The surface covered by this binder, on an arachnid L-dopachrome isomerase, combined short helical stretches with loops bearing lysine, proline, methionine and aromatic side chains.

Target sequence: MPTFVLNTNVSKDKISEDFLKNTAKLIAEILKKPISYVVVHVNPDQLMSWGGTSDPCANATLGSIGNLGTSENVKISKALFEHVKDTLGIKPDRMYITYVDLERANVGYMGTTFADM

The starting design was an 85-residue minibinder: QVFTDKMWFEGIDEFVDTMQRLGGRNIPVLSEEEFAEAARAIPGDRLDFFFDLALEFLGLPPRDAPEVPLEEKIRVLRAFARALV

In silico complex, binder last:
């Protein structure tokens, strides 16, 4: 179920057609989860600031049922910050990623929860 | 066994694609018996590969997959499938 949400002031025109697919592949690889379970959601053109400026920045969340933790999140950060910098031009000091380790009971799918499956 | 990152990525996706094809639906919506029926249809060498992958993913000790009873392998694969969501 990995879910990655990226909010950024970067223009939609600067986001390649393949960004969603390539980001999903990276997340699937680093979390060791099937790519078919990954959702990537990008919100470009957002009204945002960081440190009082409108230079490129981002506010992101990566939710997952497990496969997160102190050492895991460091490895995930290394990959995702590099990817976002290389593809969107967002410097690593102008993005936060919030990691959310979700319980099966708190994720709904198919009219129920993963705890009830 | 030592699994490379490429083996993990390709092996996980192969497992999910195989189970979805044989089960006819997304894995999380298969009943325990529907899951077991689909898993019994996996060729033995691929089942054993998925079993080895599942043990490593779940942090369980390696086993000699051909010597493990089929129904035990299926229970481990179901635990693996549930962990992959």

Nothing here was measured: the structures were predicted, and a computational model judged how each swap changed binding. Each mutant was built on the best design so far, called the template, and compared with it.

At the start, binder helix 1 lay along the target from K25 to Y37, and the following loop covered target Y109, M110, F114 and M117. Helix 3 met target K32, while the binder's C-terminal end reached target M1, P34 and R104.

The V29D mutant, altered in the binder's loop, performed on a par with the template. Aspartate rested against target M110 as valine had, suggesting that this spot could tolerate a charge. Binder F9 also picked up target I35, but the swap was not kept.

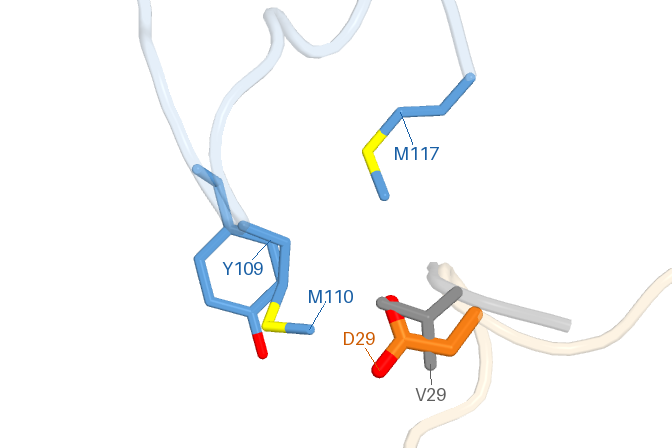
V29D beside target Y109, M110 and M117, with the old side chain gray, the new one orange and target residues blue. Only one of the repeated predictions is pictured each time, with dashes for its possible hydrogen bonds; the text goes by what most predictions agree on, which may be fewer bonds.

D13V, in helix 1, made no appreciable difference in silico and was set aside. Aspartate had hydrogen-bonded to the backbone of target I35, whereas valine only grazed that residue. Shedding the charge may have offset the loss of the bond.

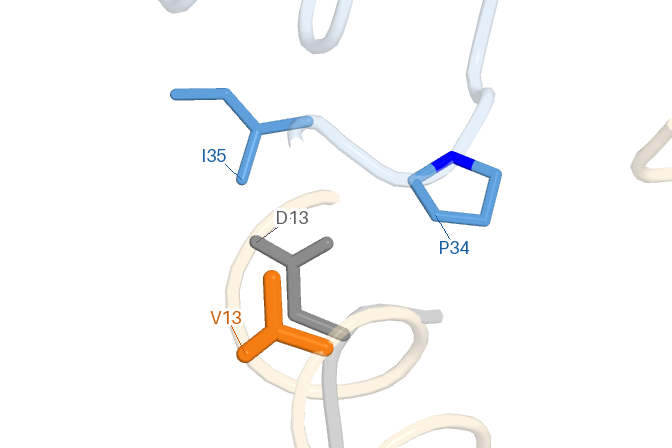
D13V with target P34 and I35.

With N26P in the loop, the mutant outperformed the template in silico. Asparagine's hydrogen bond to target Y109 gave way to a proline ring nestled against Y109 and M110. Binder R82 and V85 gained packing with target M117, although binder F9 left target K25 and A28. Proline may have suited this nonpolar patch while stiffening the loop. The swap was carried forward.

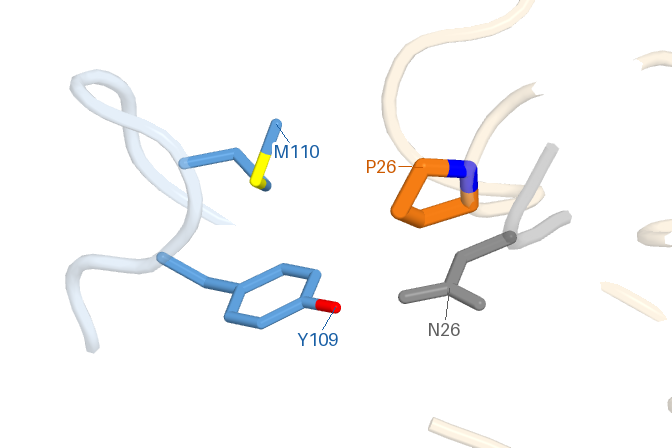
N26P with target Y109 and M110.

V16M, in helix 1, underperformed by a wide margin in silico and was dropped. Valine had fitted against target P34 and Y37. The mutant could not be placed reliably, so crowding by the longer methionine was only a possible explanation.

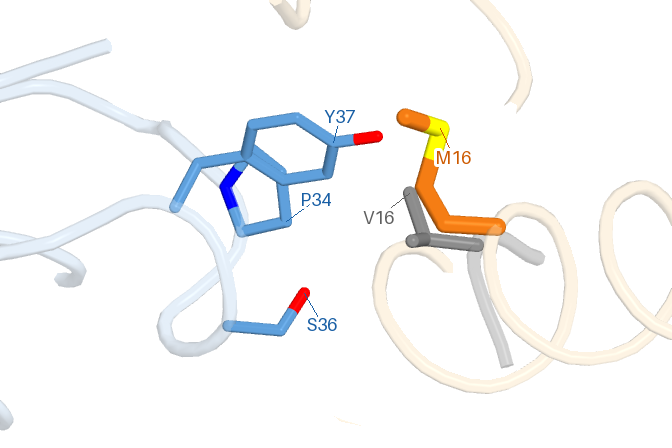
V16M near target P34, S36 and Y37.

At the binder's C-terminus, V85W heavily underperformed the template in the model. Valine had made a backbone-to-backbone hydrogen bond with target M1 and touched F114 and M117. No dependable arrangement emerged for the mutant, perhaps because the bulky indole lacked room. Valine stayed.

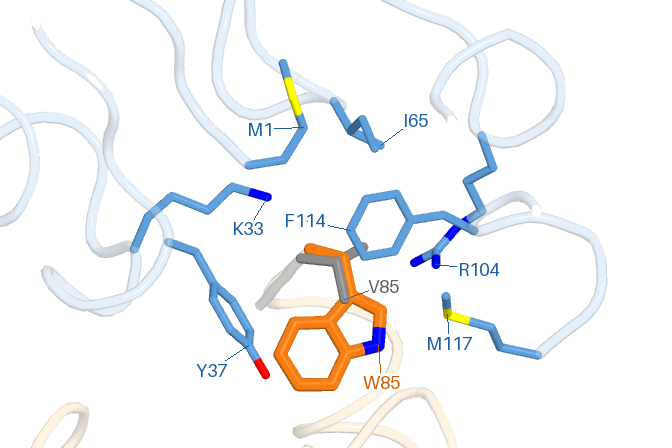
V85W among target M1, R104, F114 and M117.

The loop swap V29T left predicted binding about where it was. Threonine, branched like valine but polar, still leaned on target M110. A few contacts elsewhere lapsed at no evident cost, including binder P26 with target M110, and the template stood.

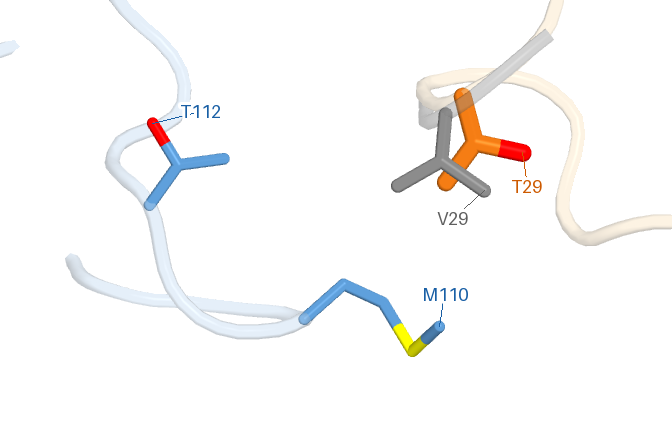
V29T with target M110 and T112.

F57Y, in helix 3, outperformed the template computationally. Phenylalanine had simply lain against target K32. Tyrosine preserved that contact and added hydrogen bonds to the K32 backbone and to target N67. Its hydroxyl apparently reached polar partners without disturbing the ring's fit. The template now carried N26P and F57Y.

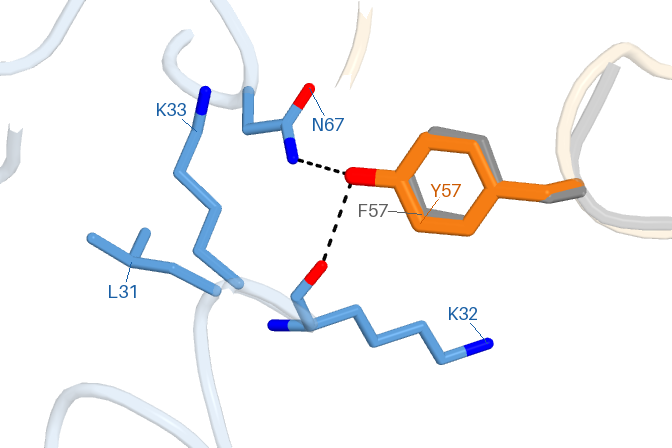
F57Y with target L31, K32, K33 and N67.

In helix 4, L84D underperformed in silico and was discarded. Aspartate still met target P34, as leucine had, but binder I12 lost touch with target K32. A carboxylate is costly to strip of water, which probably made it a poor neighbor for the nonpolar proline ring.

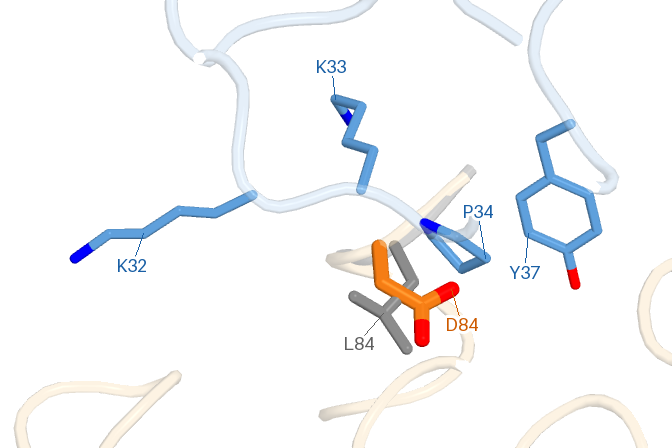
L84D near target K32, K33, P34 and Y37.

The helix 1 mutant F9Q came out level with the template and was not adopted. Phenylalanine had contacted target E29; glutamine touched both A28 and E29 and hydrogen-bonded to the target backbone at E29 and K33. Meanwhile, binder P28 lost its packing with target Y109, as did binder R82 and V85 with target M117. Gains and losses may have cancelled.

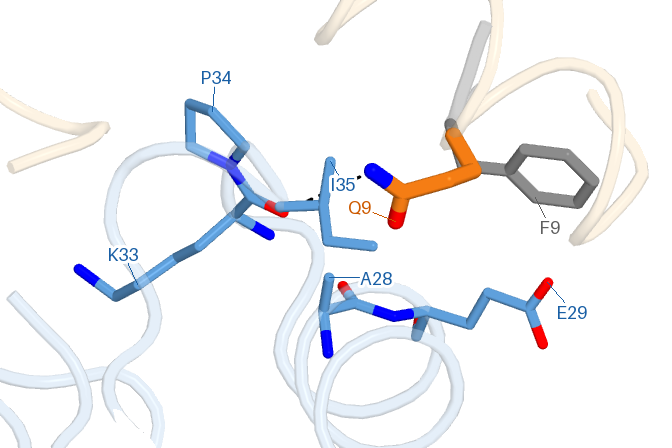
F9Q beside target A28, E29 and K33.

Y57S underperformed in the calculations, so tyrosine remained in helix 3. Serine held no lasting contact with the target, giving up the ring's fit against K32 and the hydrogen bonds to K32 and N67. Binder I12 also slipped off target K32. Serine had a hydroxyl, but presumably lacked the reach to use it.

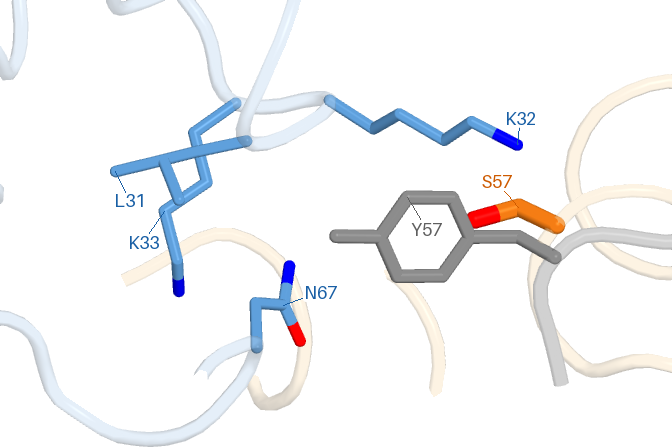
Y57S with target L31, K32, K33 and N67.

Predicted binding held steady with the terminal swap V85S, and the template was unchanged. Serine retained the backbone bond to target M1 and the contacts with F114 and M117, while a hydrogen bond to target R104 replaced a backbone-mediated one to K33. Set beside the tryptophan result, this suggested that size mattered more than polarity here.

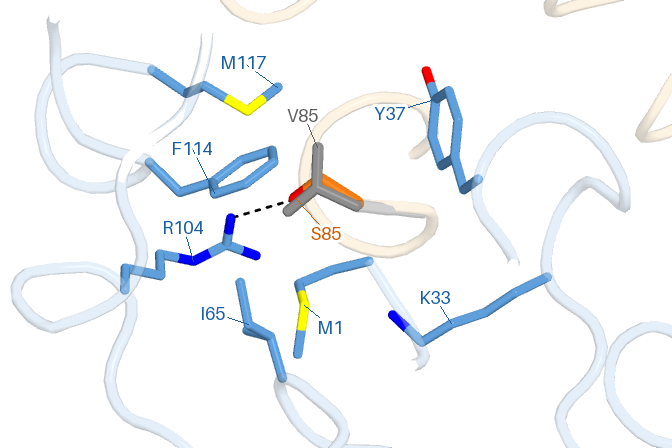
V85S among target M1, K33, R104, F114 and M117.

D13N, in helix 1, outperformed the template by a large margin in silico. Asparagine hydrogen-bonded to the backbone of target I35, just as aspartate had. Binder F9 regained target A28, and some packing with target Y109 and M117 disappeared, so the contacts alone did not explain the gain. One reading was that the site preferred a neutral group that could still make the bond, whereas valine had removed charge and bond together. D13N joined N26P and F57Y in the template.

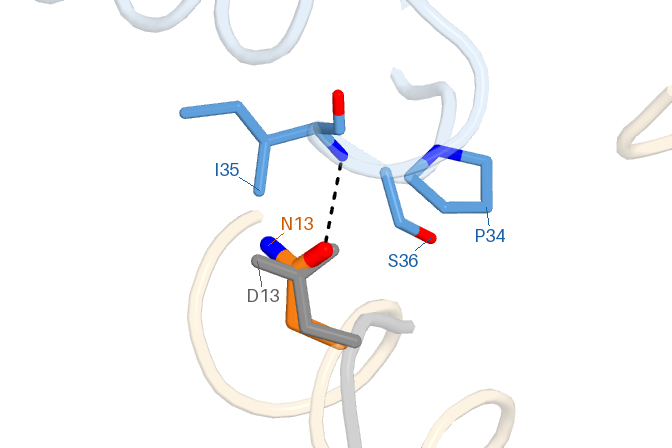
D13N with target P34, I35 and S36.

Further along helix 1, Q20M roughly matched the template and was left out. Glutamine had only brushed target Y37, and methionine found no consistent partner, as might be expected at the rim of an interface.

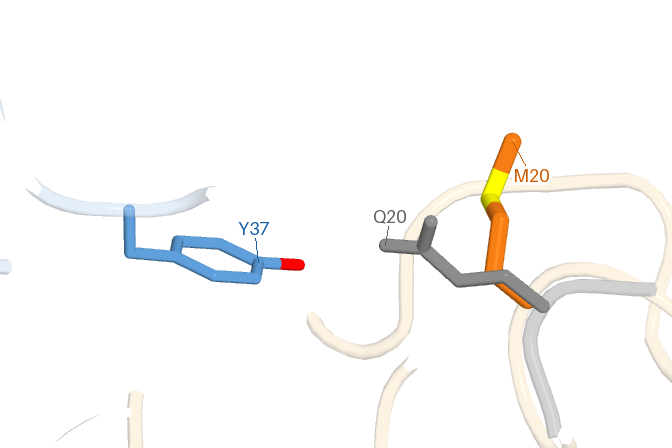
Q20M near target Y37.

The model rated the loop mutant I27P about equal to the template, which stayed in place. Both side chains merely skimmed target Y37. Binder P28 shifted from target F114 and M117 to Y37, while binder V29 picked up target Y109 and M117. The loop seemed to have found a comparable way to sit.

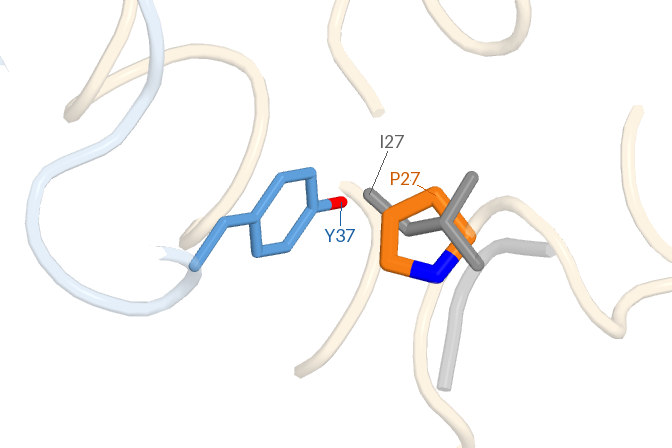
I27P near target Y37.

Back in helix 3, Y57H underperformed in silico and was not retained. Histidine preserved the hydrogen bond to the backbone of target K32, but lost the packing there and the bond to target N67. Its smaller, more polar ring apparently did only part of tyrosine's job.

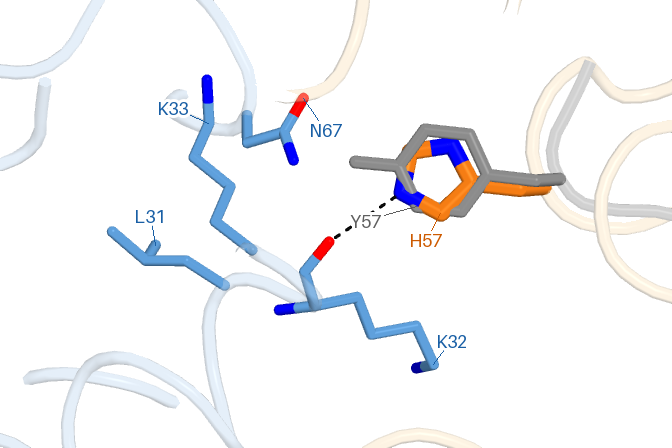
Y57H with target L31, K32, K33 and N67.

Y57R underperformed severely in the model, leaving the template intact. Arginine hydrogen-bonded to target N67 but neither lay against K32 nor bonded to its backbone. A positive charge near target K32 and K33 may explain why it fared worse than even serine.

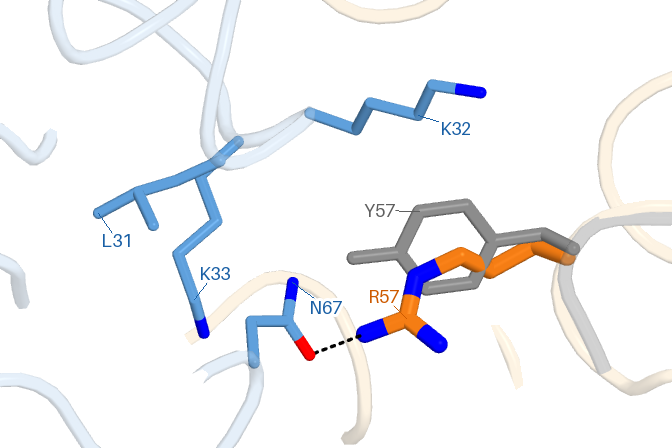
Y57R with target L31, K32, K33 and N67.

The best design overall combined D13N, N26P and F57Y. It far outperformed the start in silico, and its interface was predicted with confidence.

Final sequence: QVFTDKMWFEGINEFVDTMQRLGGRPIPVLSEEEFAEAARAIPGDRLDFFFDLALEYLGLPPRDAPEVPLEEKIRVLRAFARALV

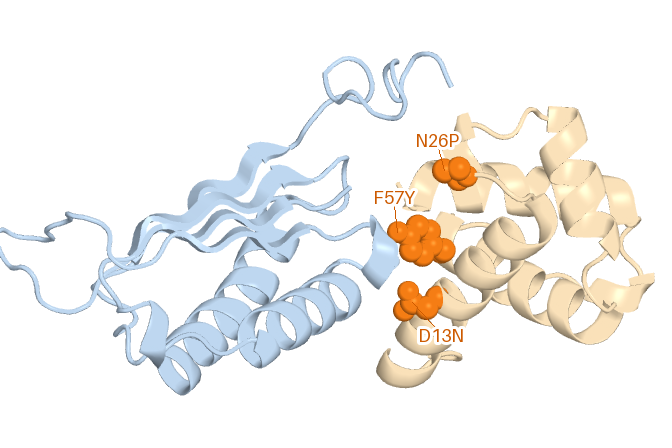
The final complex, with the target pale blue, the binder pale orange and the side chains from D13N, N26P and F57Y as orange spheres.

Taken together, the predictions favored a binder that covered target K32 to Y37 with nonpolar groups and offered neutral hydrogen-bonding side chains to the backbone there. That meant asparagine at binder position 13, facing target I35, and tyrosine at 57, spanning target K32 and N67. They also favored proline at binder position 26 against target Y109, compact valine at 16 and leucine at 84 around target P34, and a small residue at 85 beside target M1 and F114. Binder W8, I12, P28 and R82 contributed contacts too, but were never varied.

Binder positions 9, 20, 27 and 29 tolerated the swaps tried without benefiting from them. The changes to avoid, by these predictions, were a longer side chain at 16, a bulky one at 85, a negative charge at 84, and a smaller or positively charged replacement for tyrosine at 57.